# Side-chain changes in a minibinder against a cyanobacterial hemerythrin-like protein

The target is a hemerythrin-like metal-binding protein from Cyanophyceae, or possibly one domain of it.

Target sequence: MTTTLTNPIACWQEKYLTGNLQVDRQHQQIFEIVNALHEAVVARESIYRLQELLEYLATHTIEHFQSEESLMMAVDYPDYDRHKQNHDRLLSVVDSLLLQIHDCHTVTITTDITQFLTDWLTHHIKGEDRKMIHFLQNRAYSALCSNPN

Starting binder, 93 residues: DDDDRFDAKFYAVRIIIQFNREVRNGGDVDELRKAVEEILKEFKEENPDAPEYYRTLKEAAYEALEELREPPSGGDEDELLEFAARELFRLLQ

Here is the predicted structure of the unmutated complex.
């Protein structure tokens, strides 16, 4: 029957938690959108459904990245440039897919592309986002404690 | 390393998108090849210390171009593009 539809490509796991509630909720929502996109690709759903899901992905991803980038800028995060470059590269892929739909009234999104989105998300969360959250938490604790030295 | 591999995959996705755009807009193969070569040049400039990934990406891109010239019997554009995308990602595993 639809066993592939019951096996999400972006399977959320507790090991992906960063410890920041807002960031973790946003990551989980993006996982859900990638899963919906993957299921629509496998089911060969209409271009209108694919466009809807891509726009939803773009909106939530842009909001999430902008929130992280603002936090990083506020504390002069030392790896800001590298972290933002990774964000910009992902957004350029999503924007290019949306532009293809706009220009061509069709898009071919393969399961390789939804697998790439999943792999990117898990890699980015476990690496760059954890480093950022750890830095932000340490800076916040230092500011609350008011170091006399 | 993992960062170079993910960067190569980003460029592979950009190449796949370019394939879809040029084939579906009725673009000719010379325009597609030119666009792909600009993407490969950008990867080489951004990743000068990753020559094996550049070689692998370049080989995969040209194999995908060749698949478009000699499609499987009876294939349509959607099936051909899906096949080319799958080959490109397989070579980057």

The site spans two target helices, one bearing Arg89 and Val93 and the other Phe116 and His123, and the loop between them. The binder meets it mainly through helices 1 and 4. All structures and outcomes here are computed, and none has been confirmed by experiment. Each trial changes the parent, meaning the best design so far.

## Trial 1: R21Y

Binder Arg21, in helix 1, forms a salt bridge with target Asp103. Relative to the parent, R21Y makes the predicted interaction stronger. Tyr21 hydrogen-bonds to Asp103 and lies against it and Cys104, so the ring probably adds contact surface while keeping a polar link. The change is carried forward.

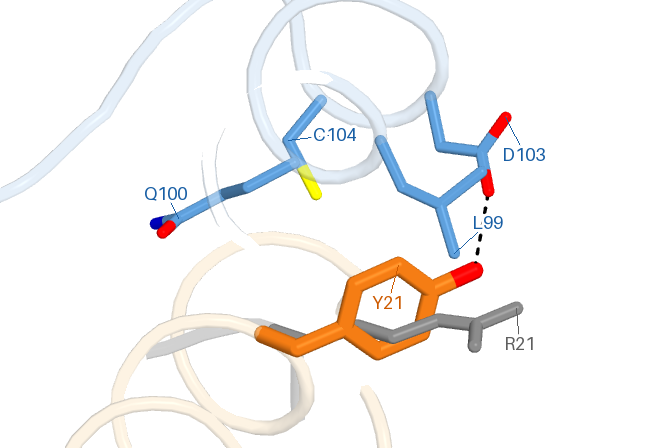
R21Y beside target Gln100, Asp103 and Cys104, with the old side chain gray, the new one orange and target residues blue. These views use one predicted model apiece and draw its polar contacts as dashes; the text counts only contacts that most of the models share.

## Trial 2: Y11L and E82D

Binder Tyr11 (helix 1) grazes target Arg89, and Glu82 (helix 4) grazes target Thr110. With both changes, predicted binding suffers. Neither shorter side chain keeps a steady target contact, so lost reach at either position may be responsible. The parent stands.

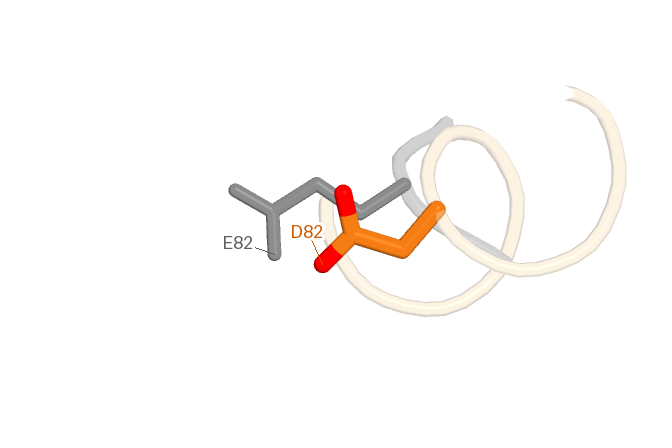
E82D, with the old binder laid onto the new pose and no target residue close enough to draw.

## Trial 3: Y11F and V13D

Binder Tyr11 brushes target Arg89, while Val13, also in helix 1, rests against target Val93 and Phe116. The pair is expected to make the binder bind far worse and is discarded. The variant cannot be placed reliably on the target. Burying a carboxylate against nonpolar side chains is a plausible cause, although V13D is not tested alone.

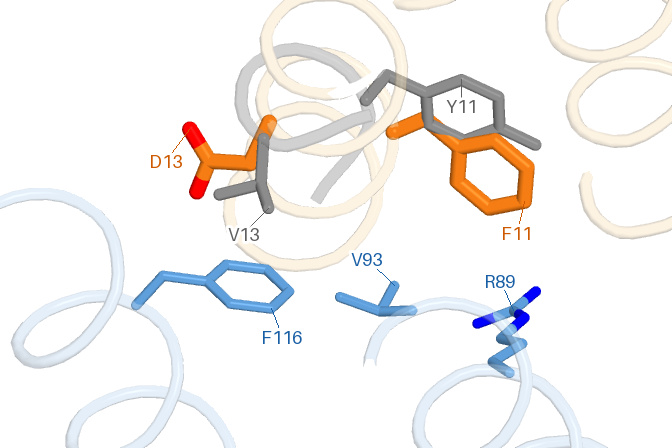
V13D and Y11F with target Arg89, Val93 and Phe116.

## Trial 4: F6P and L81F

Binder Phe6 (helix 1) covers target Asp119, Trp120 and His123, and Leu81 (helix 4) meets target Thr108. These changes make the modelled interaction far weaker and are dropped. Pro6 reaches only His123, Phe81 still meets Thr108, and binder Glu46 gains a hydrogen bond to target Gln85. Proline, which offers less surface and can distort a helix, is the likelier cause.

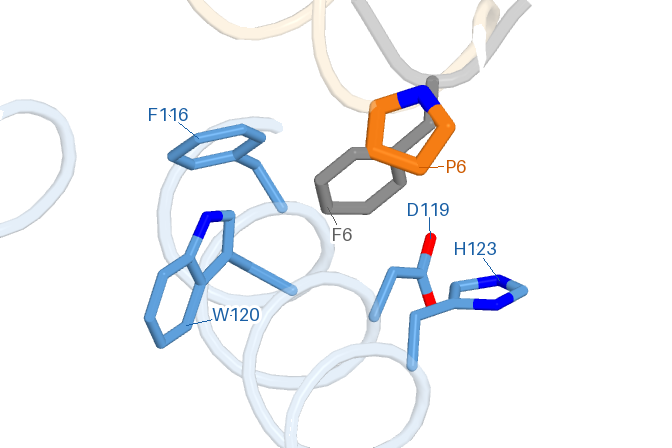
F6P with target Phe116, Asp119, Trp120 and His123.

## Trial 5: E82F

Binder Glu82 makes only slight contact with target Thr110. With E82F, predicted binding is essentially unaffected. Phe82 settles against Thr110, but binder Leu81 leaves target Thr108, so one contact may simply replace another. The parent is retained.

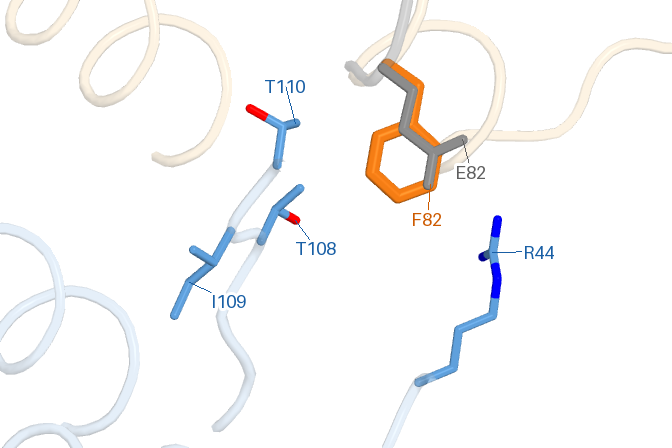
E82F with target Arg44, Thr108, Ile109 and Thr110.

## Trial 6: F6K

Binder Phe6 lies across target Asp119, Trp120 and His123. F6K is predicted to make the binder bind worse and is not kept. Of those partners Lys6 retains only His123, although binder Ala85 gains contact with target Asp112. Lysine forms no salt bridge with Asp119, and its charged tip probably suits this largely aromatic patch poorly.

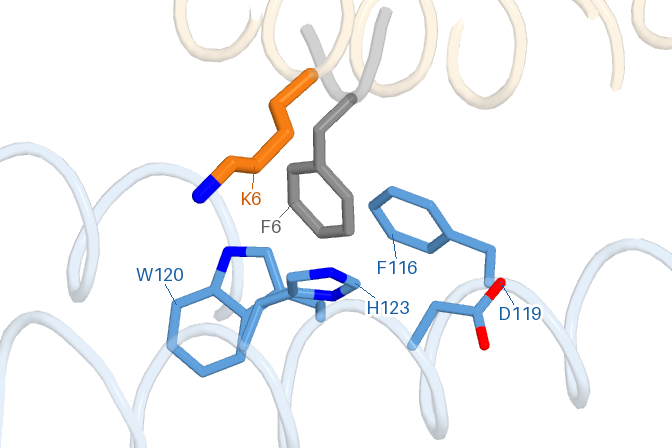
F6K with target Phe116, Asp119, Trp120 and His123.

## Trial 7: F10Y and N47E

Binder Phe10 (helix 1) sits against target Arg89, Val93 and Phe116, whereas loop residue Asn47 has no lasting target contact. Together the changes make the predicted interaction stronger, and both are carried forward. Tyr10 keeps the ring contacts and hydrogen-bonds to target Ser92. Glu47 forms a salt bridge with Arg89, and binder Tyr11 gains a hydrogen bond to that arginine, while Leu81 loses target Thr108. The added polar pairings probably account for the gain.

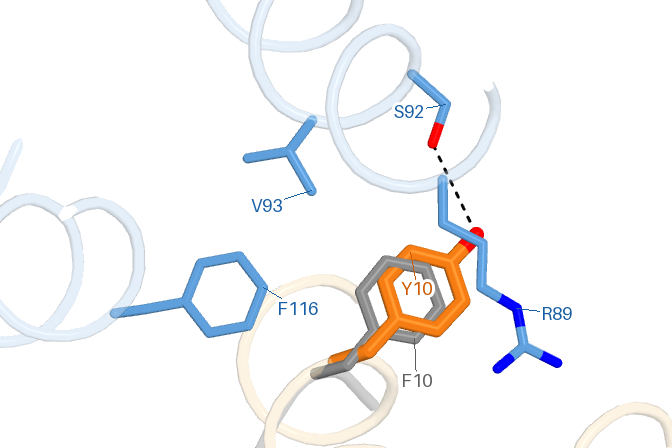
F10Y with target Arg89, Ser92, Val93 and Phe116.

## Trial 8: D2E and N25Q

In binder helix 1, Asp2 skims target His123, and Asn25 skims target Asp103 and Cys104. Modelled binding is about the same after both changes. Glu2 remains marginal and Gln25 rests on Cys104, suggesting that extra length offers little at these edges. Neither is kept.

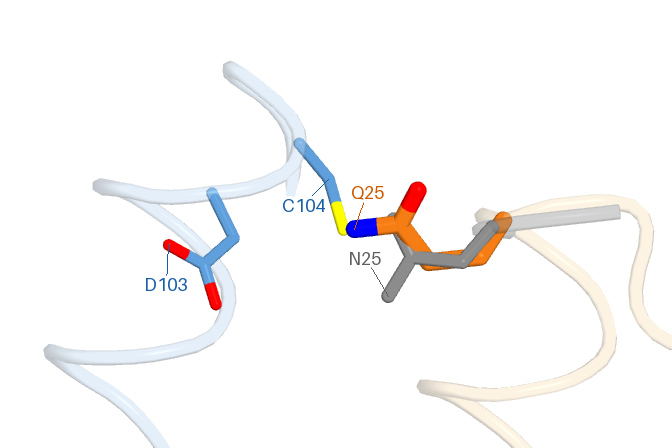
N25Q with target Asp103 and Cys104.

## Trial 9: F6M and A85R

Binder Phe6 contacts target Asp119 and His123 in this parent, and Ala85 (helix 4) only just reaches target Thr110 and Asp112. The changes are expected to make the binder bind better, and both are carried forward. Met6 spreads over Phe116, Asp119, Trp120 and His123, while Arg85 hydrogen-bonds to Thr110 and forms a salt bridge with Asp112. Either the flexible nonpolar chain or the new charge pair could outweigh the hydrogen bonds lost from binder Tyr21 to target Asp103 and binder Arg24 to target Thr108.

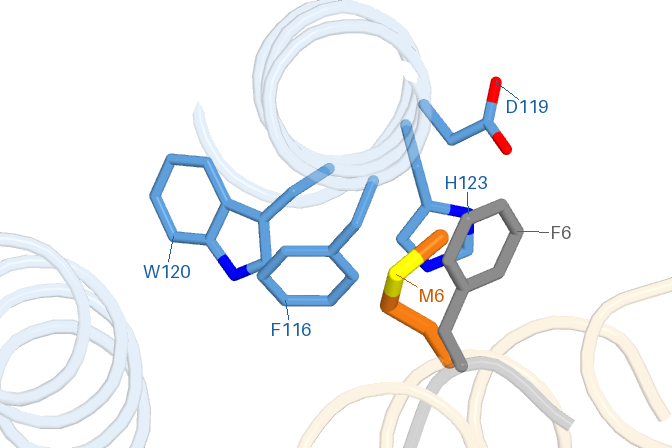
F6M with target Phe116, Asp119, Trp120 and His123.

## Trial 10: I17L

Binder Ile17 (helix 1) touches target Leu97 and Ile113. I17L makes the predicted interaction neither stronger nor weaker and is set aside. Leu17 trades Ile113 for Val93, while binder Val13 picks up Ile113 and Tyr21 regains its bond to target Asp103. This nonpolar patch appears to accept either isomer.

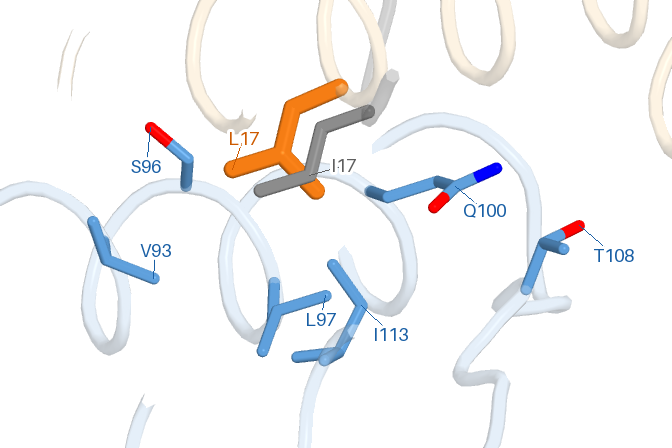
I17L with target Val93, Leu97 and Ile113.

## Trial 11: D3G

Binder Asp3, at the start of helix 1, hydrogen-bonds to target His123. With D3G, computed binding is little affected. Gly3 scarcely reaches His123, so the bond, probably exposed to water, seems to contribute little. The parent stands.

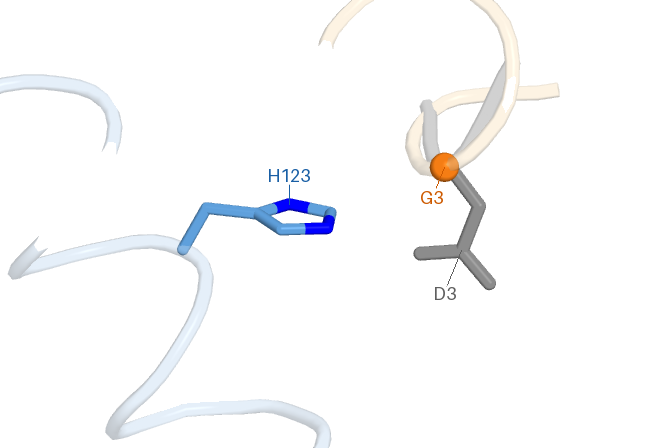
D3G with target His123.

## Trial 12: Y11L

Binder Tyr11 now lies against target Arg89 and hydrogen-bonds to it. Y11L is predicted to make the binder bind worse and is dropped. Leu11 has no stable target contact, and binder Glu46 loses its bond to target Gln85, although Tyr21 gains contacts with target Leu99 and Asp103. Leucine lacks the ring and hydroxyl that suit arginine, which may also explain trial 2.

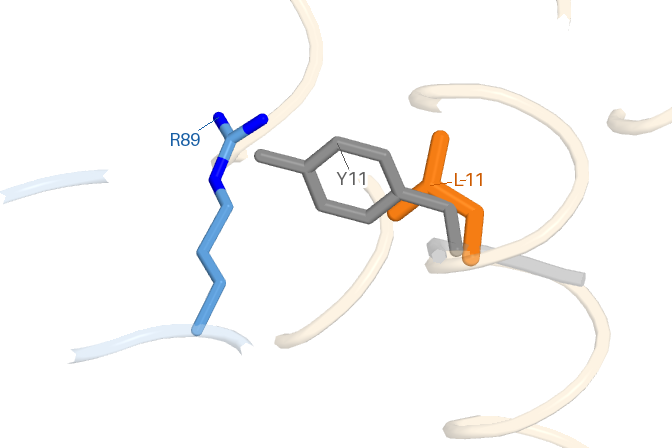
Y11L with target Arg89.

## Trial 13: M6A and E47Y

Binder Met6 spans target Phe116, Asp119, Trp120 and His123, and Glu47 forms a salt bridge with target Arg89. These changes make the modelled interaction weaker, so the parent stays. Ala6 retains only His123, Tyr47 offers Arg89 a neutral hydrogen bond, and binder Tyr11 no longer lies against that arginine. Lost nonpolar surface and lost charge pairing could both contribute.

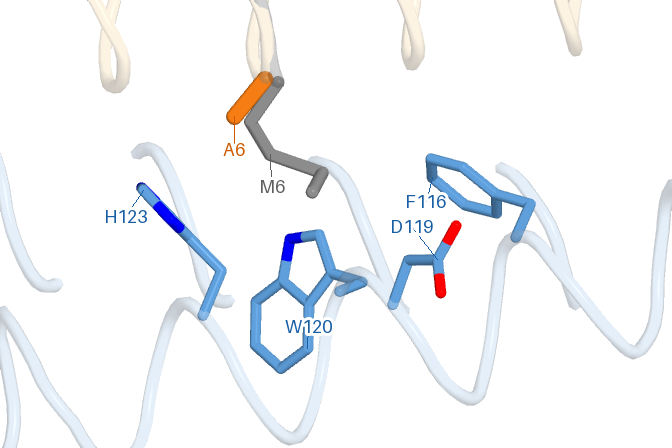
M6A with target Phe116, Asp119, Trp120 and His123.

## Trial 14: R14M and I17L

Binder Arg14 (helix 1) has no persistent target contact, while Ile17 meets target Leu97 and Ile113. Predicted binding is about the same with the pair, which is not kept. Met14 reaches target Ser92 and Val93, and Leu17 contacts Val93, Ser96 and Leu97. The contacts do not explain why this broader coverage brings no gain.

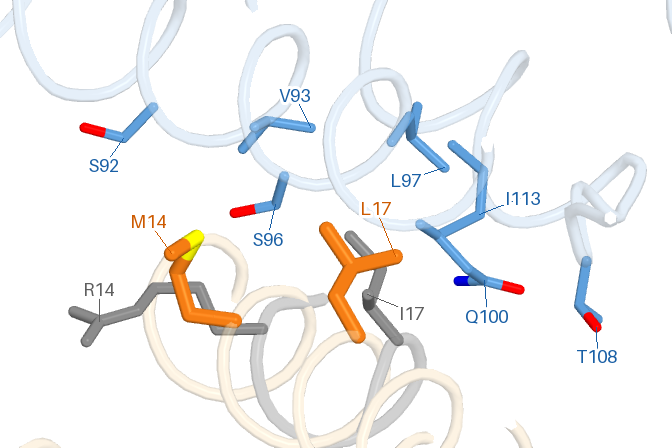
I17L and R14M with target Ser92, Val93, Ser96, Leu97 and Ile113.

## Trial 15: R24Y and F89M

Binder Arg24 (helix 1) rests on target Thr106, and binder Phe89 (helix 4) on target Asp112. The variant is expected to bind much as the parent does and is set aside. Tyr24 keeps Thr106 and adds Cys104, while Met89 keeps Asp112. Both positions may need bulk more than a particular chemistry.

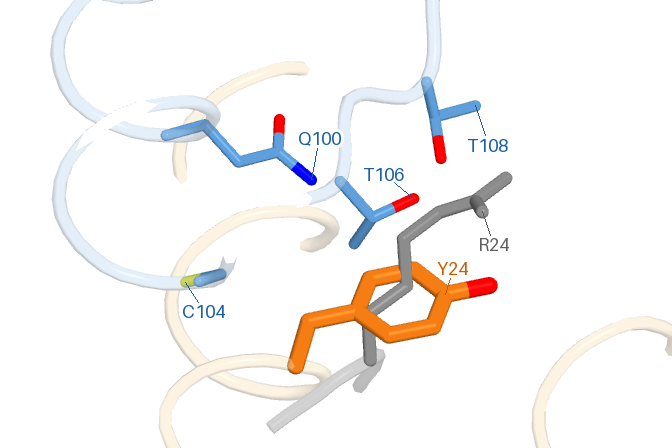
R24Y with target Cys104 and Thr106, the old binder laid onto the new pose.

## Trial 16: R24M

Binder Arg24 leans on Thr106 in the target loop. R24M leaves the predicted interaction about as strong as the parent's and is not kept. Met24 makes the same contact, suggesting that the positive charge is dispensable.

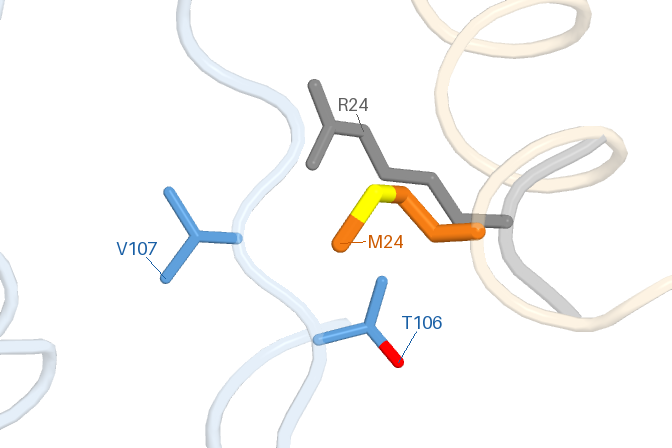
R24M with target Thr106 and Val107.

## Trial 17: Y10F and E46Q

Binder Tyr10 contacts target Arg89, Val93 and Phe116 and hydrogen-bonds to Ser92, while Glu46 (helix 2) hydrogen-bonds to target Gln85. With both changes, modelled binding is largely unaffected, and the parent stands. Phe10 keeps the ring contacts, and Gln46 only brushes Gln85 and Arg89. Both hydrogen bonds seem expendable, which hints that N47E matters more than F10Y in trial 7.

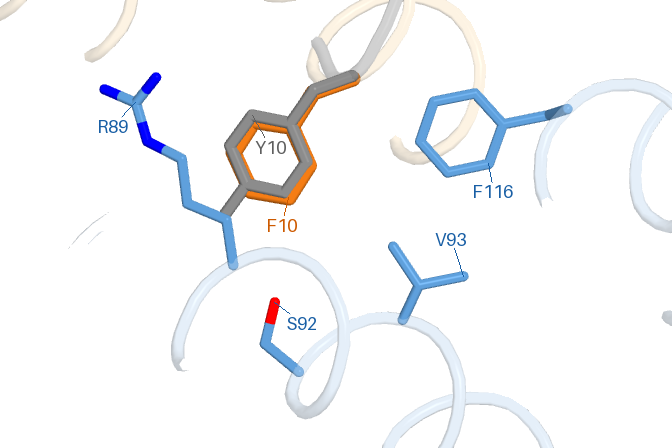
Y10F with target Arg89, Ser92, Val93 and Phe116.

## What the target wants from a binder

The best design comes from trial 9 and carries F6M, F10Y, R21Y, N47E and A85R. It is predicted to bind far better than the starting binder, with a confidently modelled interface.

Final sequence: DDDDRMDAKYYAVRIIIQFNYEVRNGGDVDELRKAVEEILKEFKEEEPDAPEYYRTLKEAAYEALEELREPPSGGDEDELLEFARRELFRLLQ

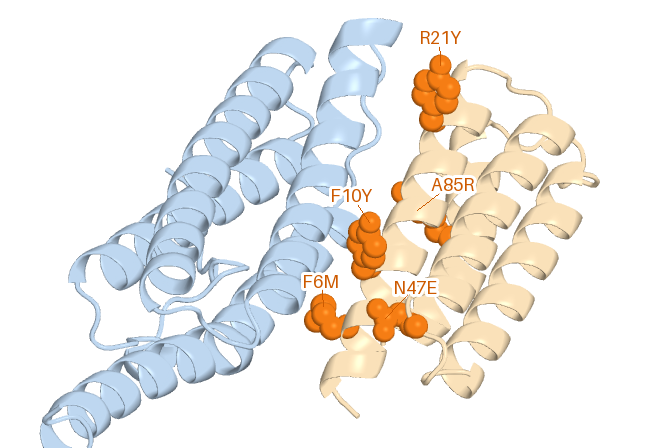
The final complex, with the target pale blue, the binder pale orange and side chains that differ from the start as orange spheres.

The predictions favor a largely nonpolar stripe along binder helix 1. This means methionine or phenylalanine at position 6 against target Trp120 and His123, an aromatic ring at 10 and valine at 13 against Val93 and Phe116, and isoleucine or leucine at 17 against Leu97. Tyrosine is favored over arginine at 21, beside target Cys104.

Around this stripe, the predictions favor complementary polar groups: binder Tyr11 and Glu47 join Asp7 around target Arg89, and binder Arg85 pairs with target Asp112, although neither Glu47 nor Arg85 is tested alone. Binder positions 2, 3, 24 and 25 tolerate the changes tried.

The predictions argue against lysine at binder position 6 and leucine at 11. On the evidence of paired changes, proline or alanine at 6 and aspartate at 13 are also best avoided.